# Designing a nanobody against a molybdopterin synthase sulfur carrier subunit

Target, the molybdopterin synthase sulfur carrier subunit from Natranaerobiales: MRRVVKVAKVEIRCFATLRDLLPFEAKNGVYKYETRKTTIEGIVEELSLPKDKLHLILKNGVRVELNEPIKDGDRIGLFPPIGGG

Starting nanobody, numbered sequentially along its chain: QVQLQESGGGLVQPGGSLRLSCAASGSTFSEYIMGWYRQAPGKQREQVATIFSDGGPEYADSVKGRFTISRDNAKNTVYLQMNSLKPEDTAVYYCNAIDTEGEEGPTESWGQGTQVTVSS

In silico complex, binder last:
Amino acid sequence: MRRVVKVAKVEIRCFATLRDLLPFEAKNGVYKYETRKTTIEGIVEELSLPKDKLHLILKNGVRVELNEPIKDGDRIGLFPPIGGG
Amino acid sequence: QVQLQESGGGLVQPGGSLRLSCAASGSTFSEYIMGWYRQAPGKQREQVATIFSDGGPEYADSVKGRFTISRDNAKNTVYLQMNSLKPEDTAVYYCNAIDTEGEEGPTESWGQGTQVTVSS
């Protein structure tokens, strides 16, 4: 029996300058896709987003850190420094 | 669209206090990231304080220990209590709202600003 690798369908929501770094399929800073990554850090690396530009990270509206686990259906908000940088 | 209205600015002596208020329109205020920013003449706008939807605050180093941001979700209002005011706090103060959970992605709104002047 083959081991099933979990795939999660997640929504990545980027604000301000981070919006332009999402894949072209993204709409209004929102990118929905399937991933085998299990943490926000894994997603950030997979999408080639700059970790040093992530000031605020939300999971389903709640502030979290990069090591936060993700599951199917999660909404991940990524926000750069606001007000100067 | 969120409309923001600041109030509470004015002229105050060094060491004095002011309380700024920002009333927001809209039914989803409790989900917003609210903030105060300021801009002095000839300078770039800078963050002063931010309050997240969970009530957690964040402050610029220059105001820590002197300013307090708070929110009242029942009144759709965010406050900035400014104590121990200094001449360098003189600026136009702007209220900011970020709607992180909107169906069409994150959006940002600004107020028109309120003047705070600390006499030297």

All structures and outcomes here come from computation, and none has been measured in an experiment.

## Trial 1: serine in place of Glu58

The binder's Glu58, in CDR2, lies against the target's His55 and hydrogen-bonds to it. What does serine here do to the strength of the complex?

Prediction: It weakens it.

No reliable pose emerges. Serine may be too short to reach His55, a contact the starting design seems to need.

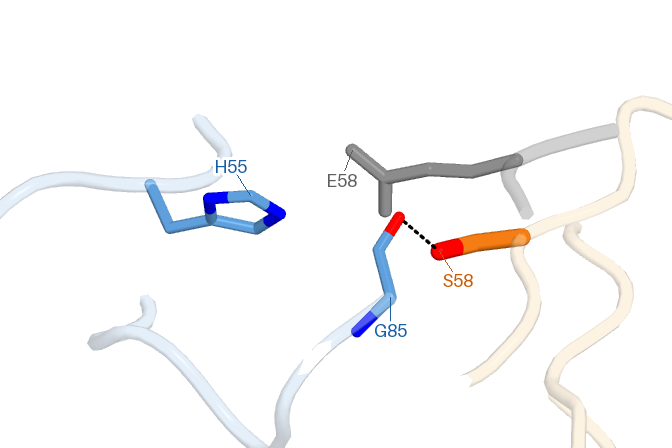
Serine replaces Glu58 near target His55 and Gly85, with old side chains gray, new ones orange and target residues blue. Here and below, any dashes link polar atoms that lie close in one sampled model; the text goes by what most predictions agree on, which may be fewer bonds.

## Trial 2: serine in place of Asp54, valine for Thr100, tyrosine for Glu101, isoleucine for Glu108

Asp54 grazes the target's Arg63. In CDR3, Thr100 makes a backbone hydrogen bond to target Arg13 and rests on Leu58 and Phe79. Glu101 forms a salt bridge with target Arg75, and Glu108 meets Phe15. Which way does affinity shift?

Prediction: Downward; it likely drops.

The binder's placement becomes uncertain. Losing the salt bridge is one possible cause among four changes.

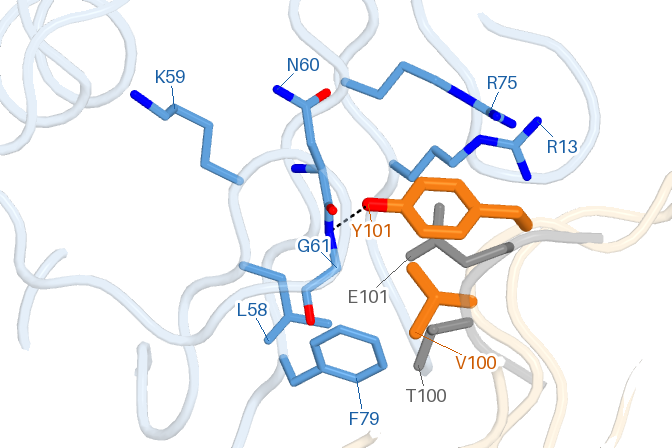
Tyr101 and Val100 near target Arg13, Leu58, Arg75 and Phe79.

## Trial 3: asparagine in place of Gly56, methionine for Thr100, tryptophan for Gly102, tyrosine for Pro106

Gly56 skims the target's Arg63. Thr100 and Gly102 make backbone hydrogen bonds to target Arg13, while Pro106 nestles against Arg13, Phe15 and Phe79. True or false: this variant binds less tightly than the running best.

Prediction: True, by a wide margin.

No dependable pose is found. Every side chain grows, which may crowd a closely fitted CDR3.

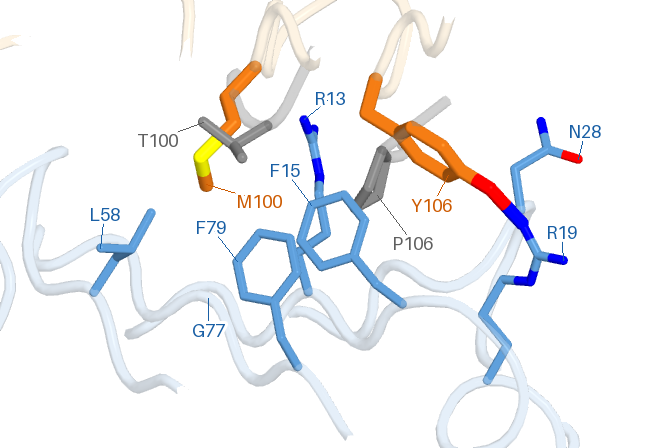
Tyr106 and Met100 near target Arg13, Phe15, Leu58 and Phe79.

## Trial 4: tyrosine in place of Phe52, proline for Thr100, methionine for Glu101, phenylalanine for Glu108

In CDR2, Phe52 leans on the target's Leu56 and Arg63. The other three engage target Arg13, Arg75 and Phe15, respectively. How does the complex fare?

Prediction: It weakens.

The pose is unresolved. Proline has no backbone hydrogen to donate and methionine cannot form a salt bridge, though neither is tested alone.

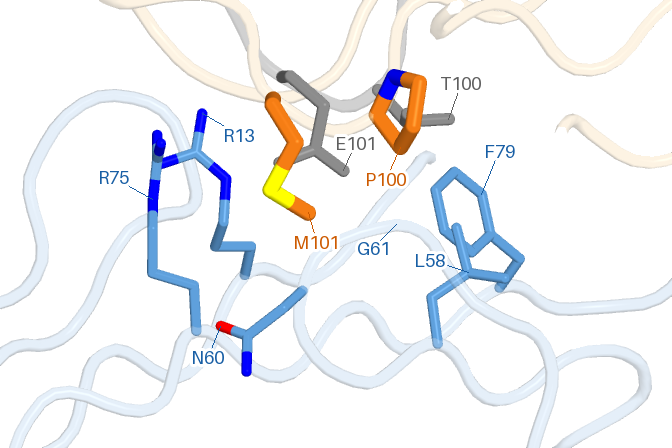
Met101 and Pro100 near target Arg13, Leu58, Arg75 and Phe79.

## Trial 5: isoleucine in place of Phe52

Phe52 still covers the target's Leu56 and Arg63. In which direction does isoleucine move affinity?

Prediction: Neither; affinity is likely about unchanged.

Isoleucine keeps the Arg63 contact and loses Leu56, suggesting that a smaller hydrophobic group can do much the same job here. The starting design remains the running best.

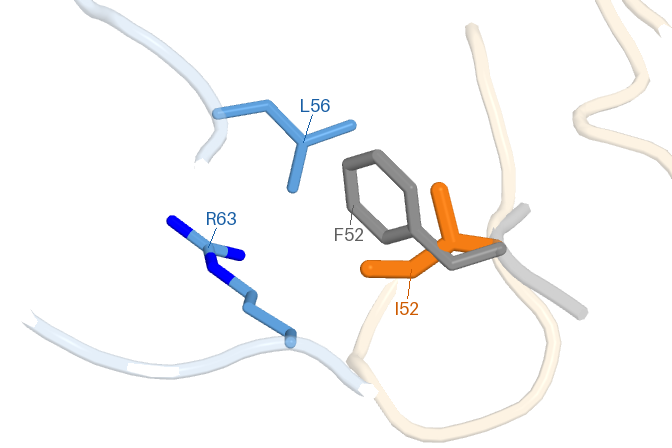
Isoleucine replaces Phe52 beside target Leu56 and Arg63.

## Trial 6: leucine in place of Gly56, methionine for Ile98, valine for Gly102, aspartate for Glu108

Gly56 brushes the target's Arg63, and Gly102 hydrogen-bonds to its Arg13. Ile98 and Glu108, both in CDR3, touch target Phe15. True or false: binding is looser than in the running best.

Prediction: True, much looser.

No convincing pose forms. Bulk at two glycines could strain the loops, and the packing around Phe15 may also suffer.

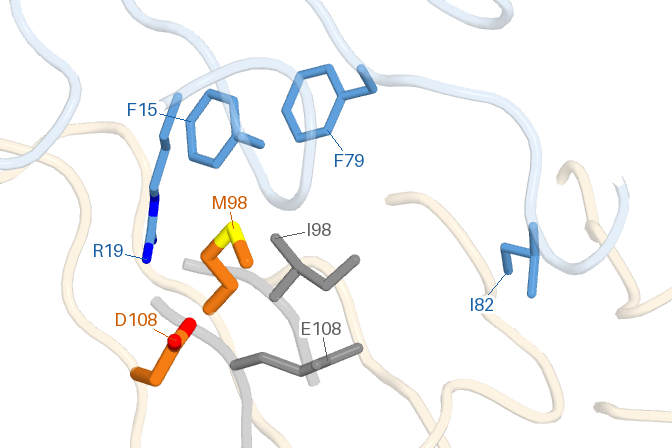
Met98 and Asp108 near target Phe15, Arg19, Phe79 and Ile82.

## Trial 7: serine in place of Gly102, glycine for Glu104

Gly102 makes its backbone hydrogen bond to the target's Arg13, while Glu104, further along CDR3, only grazes target Asn28. What does this pair do to the complex?

Prediction: It strengthens it, and the variant becomes the running best.

Ser102 keeps the hydrogen bond, and Gly104 lightly touches target Lys27, Asn28 and Val30. The binder's Ile33, in CDR1, gains packing against target Leu56 and Ile82, and Glu101 now meets target Gly61. Moving the flexible glycine along the loop may let the binder settle better, but the credit belongs to the pair.

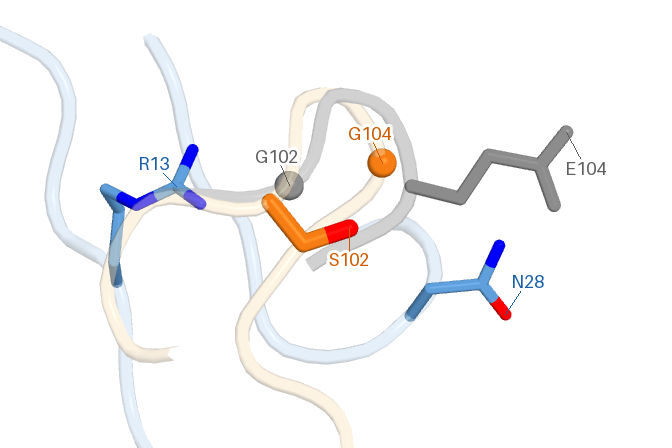
Ser102 and Gly104 near target Arg13 and Asn28.

## Trial 8: aspartate in place of Glu31, tyrosine for Phe52, threonine for Ser53, serine for Thr107

Phe52 now rests only on the target's Leu56. Glu31 in CDR1 and Ser53 in CDR2 have no lasting contacts, and Thr107 in CDR3 skims target Phe15. Where does affinity go?

Prediction: Upward; it likely rises, and all four substitutions are carried forward.

Tyr52 lies against target His55, Leu56 and Ile82 and hydrogen-bonds to the Ile82 backbone. Thr53 brushes target Leu56 and Leu58, while Asp31 and Ser107 make no steady contact. The binder's Ile33 gains target Phe79 and its Thr50 gains Ile82, but Glu58 lets go of His55.

Tyrosine, offering both a ring and a hydroxyl, is a plausible contributor. It is never isolated, however, and it also appeared in the weaker variant of trial 4.

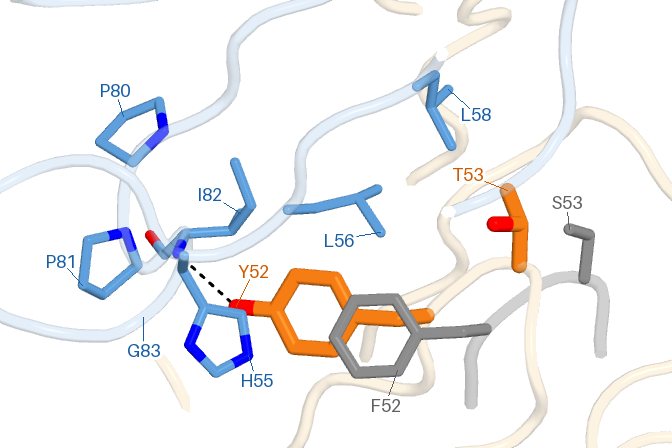
Tyr52 and Thr53 near target His55, Leu56, Leu58 and Ile82.

## Trial 9: phenylalanine in place of Ile33, lysine for Tyr52, glycine for Asp54, methionine for Ile98

Ile33, Tyr52 and Ile98 all press on the target's Ile82, and Asp54 now forms a salt bridge with target Arg63. True or false: this variant holds the target less tightly than the running best.

Prediction: True, far less tightly.

No trustworthy pose results. The changes probably disturb the hydrophobic cluster, and glycine cannot keep the salt bridge.

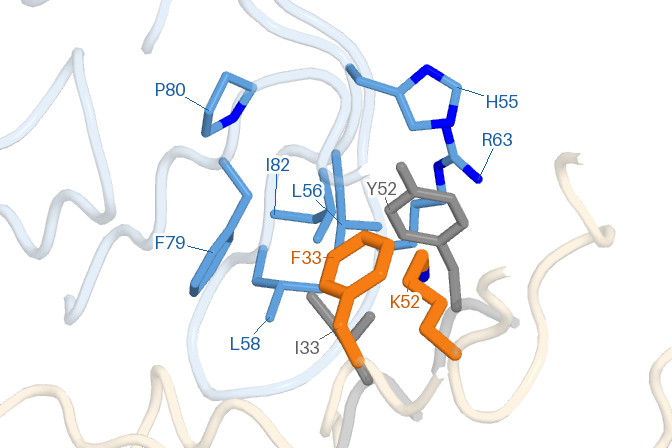
Lys52 and Phe33, overlaid on the earlier pose, near target His55, Leu56, Phe79 and Ile82.

## Trial 10: threonine in place of Asp54, tryptophan for Gly105

Asp54 pairs with the target's Arg63, and Gly105 in CDR3 sits lightly against target Arg13, Asn28 and Val30. What happens to the strength of the complex?

Prediction: It falls sharply.

The binder has no clear placement. Threonine removes a charge, and tryptophan may not fit where glycine did; either could be responsible.

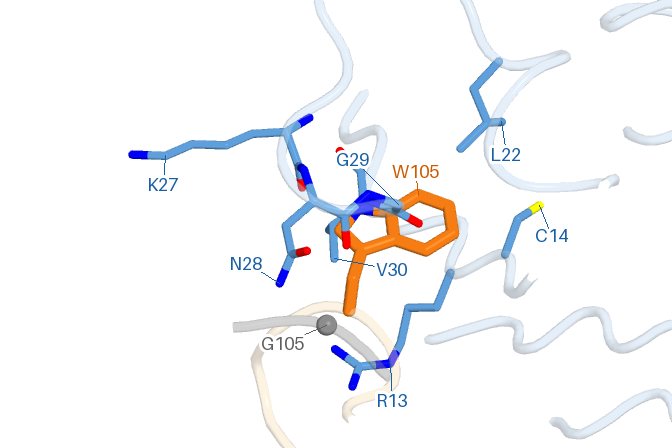
Trp105, overlaid on the earlier pose, near target Arg13, Asn28 and Val30.

## Trial 11: aspartate in place of Thr50, histidine for Ile98, aspartate for Glu101, lysine for Gly105

Thr50, in CDR2, and Ile98 both contact the target's Ile82. Glu101 pairs with target Arg75, and Gly105 lies near Arg13. Which way does affinity move?

Prediction: Downward; it likely drops steeply.

The pose is again uncertain. Polar groups beside hydrophobic Ile82, a shorter reach toward Arg75 and a positive charge near Arg13 could each contribute.

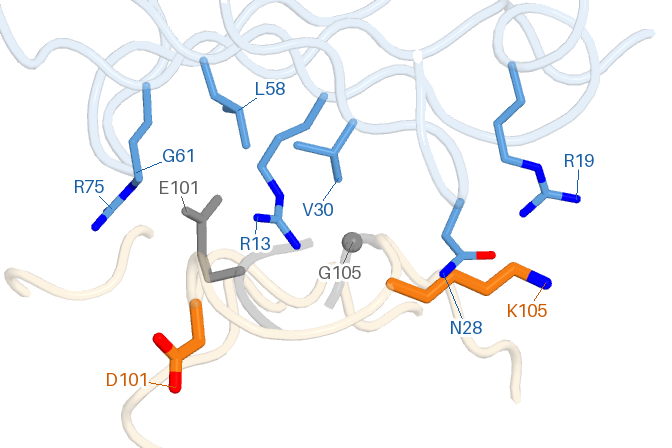
Asp101 and Lys105 near target Arg13, Asn28, Val30 and Arg75.

## Trial 12: methionine in place of Ile98

Ile98 sits against the target's Phe15 and Ile82. True or false: the methionine variant binds less tightly than the running best.

Prediction: True, and the loss is large.

Methionine keeps both contacts and adds target Phe79, but the binder's Ile33 loses target Leu56, Phe79 and Ile82. New contacts from the binder's Tyr37, Tyr52 and Glu58 do not compensate. The longer side chain seems to displace its neighbor, which may also have hurt in trials 6 and 9.

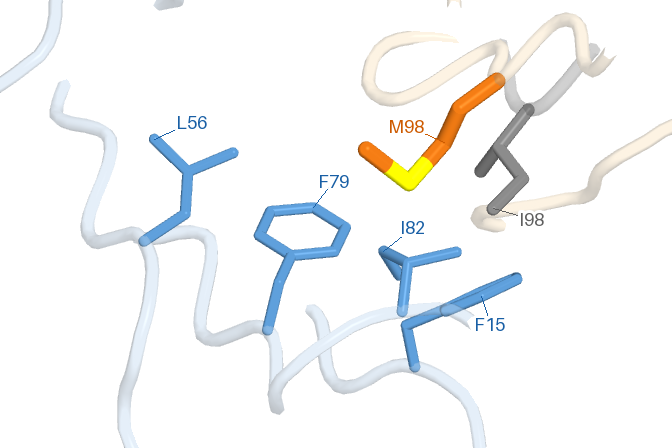
Methionine replaces Ile98 among target Phe15, Leu56, Phe79 and Ile82.

## Trial 13: glutamine in place of Asp54

Asp54 rests on the target's Arg63 and forms a salt bridge with it. What does glutamine do to the complex?

Prediction: It weakens it greatly.

Gln54 hydrogen-bonds to the backbone of target Gly61 and Arg63 and touches Val62, but the salt bridge is gone. Ile33 also loses target Leu56 and Phe79, and Tyr52 loses its hydrogen bond to target Ile82. The charge pair probably helps position CDR2, consistent with the poorer results of every variant lacking Asp54.

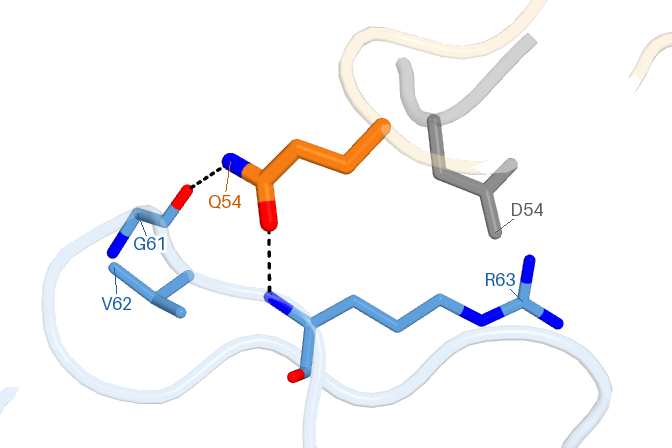
Glutamine replaces Asp54 beside target Gly61, Val62 and Arg63.

## Trial 14: serine in place of Thr100

Thr100 makes a backbone hydrogen bond to the target's Arg13 and fits against its Leu58 and Phe79. How does affinity shift with serine?

Prediction: Downward; it likely drops a long way.

Serine keeps Arg13 and Phe79 but loses Leu58, and the binder's Ile33 comes away from all three of its partners. Threonine's methyl group seems to matter. Variants carrying valine, methionine or proline here also fared worse, so its exact shape and hydroxyl may count too.

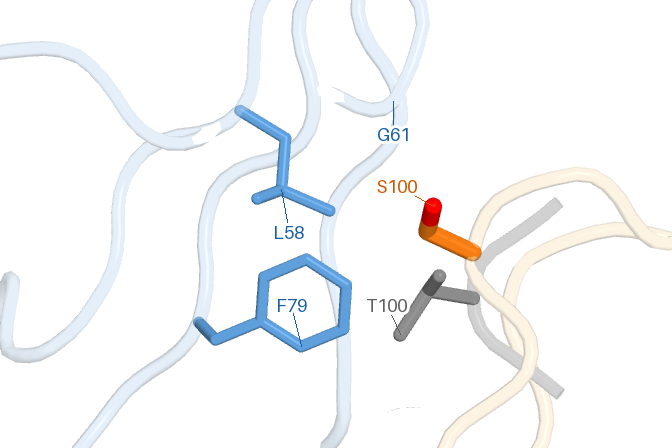
Serine replaces Thr100 near target Leu58, Gly61 and Phe79.

## Trial 15: glycine in place of Glu101

Glu101 forms the salt bridge with the target's Arg75. True or false: the glycine variant binds more loosely than the running best.

Prediction: True, far more loosely.

Glycine only brushes target Arg13 and Arg75, and over in CDR2, Thr50 and Tyr52 lose target Ile82. A long acidic side chain probably anchors the pose, which fits the weaker variants carrying tyrosine, methionine or aspartate here.

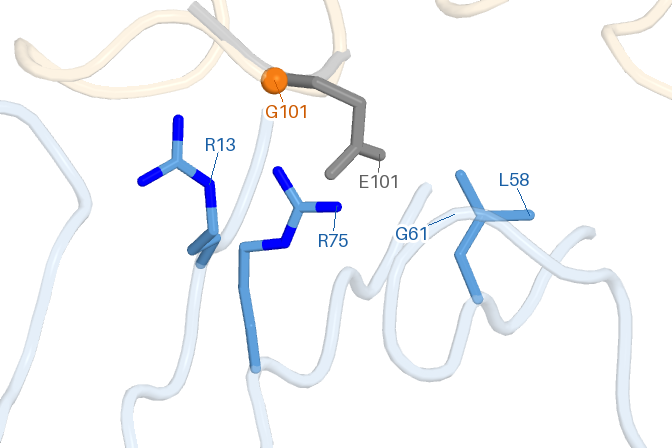
Glycine replaces Glu101 near target Arg13, Leu58, Gly61 and Arg75.

## Trial 16: serine in place of Glu58

In the running best, Glu58 only skims the target's Pro81 and Ile82. What does serine do to the strength of this complex?

Prediction: It strengthens it, and the substitution is kept.

Ser58 just touches target Ile82. The binder's Thr50 gains a hydrogen bond to the Ile82 backbone, and its framework Tyr37 meets target Gly83.

The same substitution hurt in trial 1, when Glu58 held target His55. With Tyr52 now covering His55, trimming the glutamate may let the target's tail settle closer.

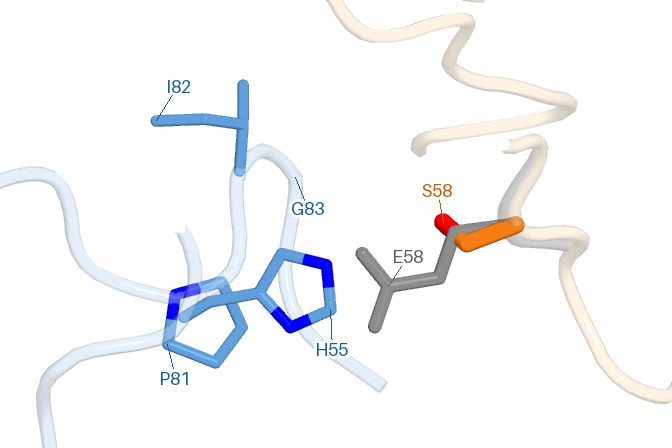
Serine replaces Glu58 near target His55, Pro81, Ile82 and Gly83.

## Trial 17: threonine in place of Gly104

Gly104 lightly touches the target's Lys27, Asn28 and Val30. In which direction does threonine push affinity?

Prediction: Downward; it likely drops.

Threonine still grazes Asn28 and Val30. Such faint contacts explain little, though the loop may need glycine's flexibility.

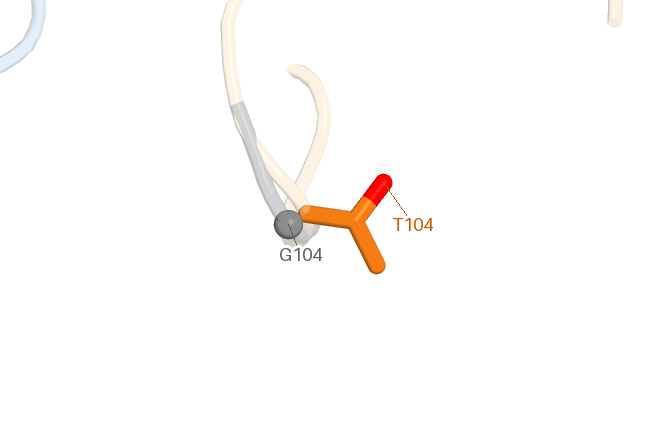
Threonine replaces Gly104, with no target residue close enough to draw.

## The final design

The overall best comes from trial 16. It carries Asp31, Tyr52, Thr53, Ser58, Ser102, Gly104 and Ser107, has a confidently modelled interface, and is predicted to bind far better than the start.

Final sequence: QVQLQESGGGLVQPGGSLRLSCAASGSTFSDYIMGWYRQAPGKQREQVATIYTDGGPSYADSVKGRFTISRDNAKNTVYLQMNSLKPEDTAVYYCNAIDTESEGGPSESWGQGTQVTVSS

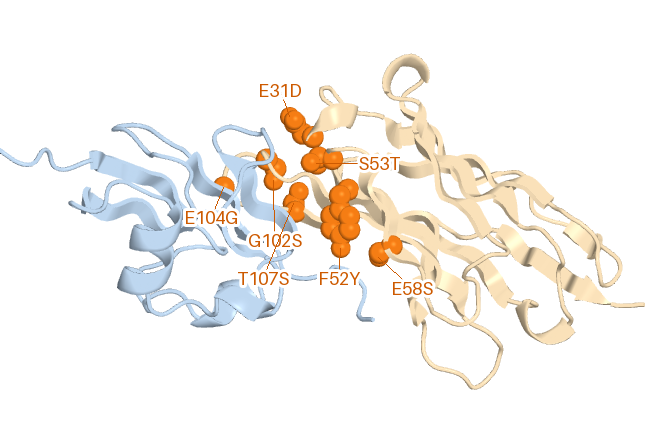
The final complex, with the target pale blue, the binder pale orange and the changed side chains as orange spheres.

## What this target wants from a binder

The predictions favor snug packing on the target's Phe15, Leu56, Leu58, Phe79 and Ile82, supplied by the binder's branched Ile33, Ile98 and Thr100 and its compact Pro106, with Glu108 also against Phe15. They favor acidic partners for two target arginines: Asp54 for Arg63 and Glu101 for Arg75. Backbone hydrogen bonds from binder positions 100 and 102 hold target Arg13.

At the target's tail, the favored arrangement has Tyr52 and Thr50 hydrogen-bonding to the Ile82 backbone, and framework Tyr37 and Gln47 against Gly83. Serine at binder position 58 helps only in the later design, where Tyr52 covers target His55.

The predictions argue against removing either salt bridge, putting methionine at position 98, trimming Thr100 or replacing Gly104 with threonine. Bulky side chains at binder positions 56, 102 and 105 also look unfavorable, although they appear only in combination with other changes.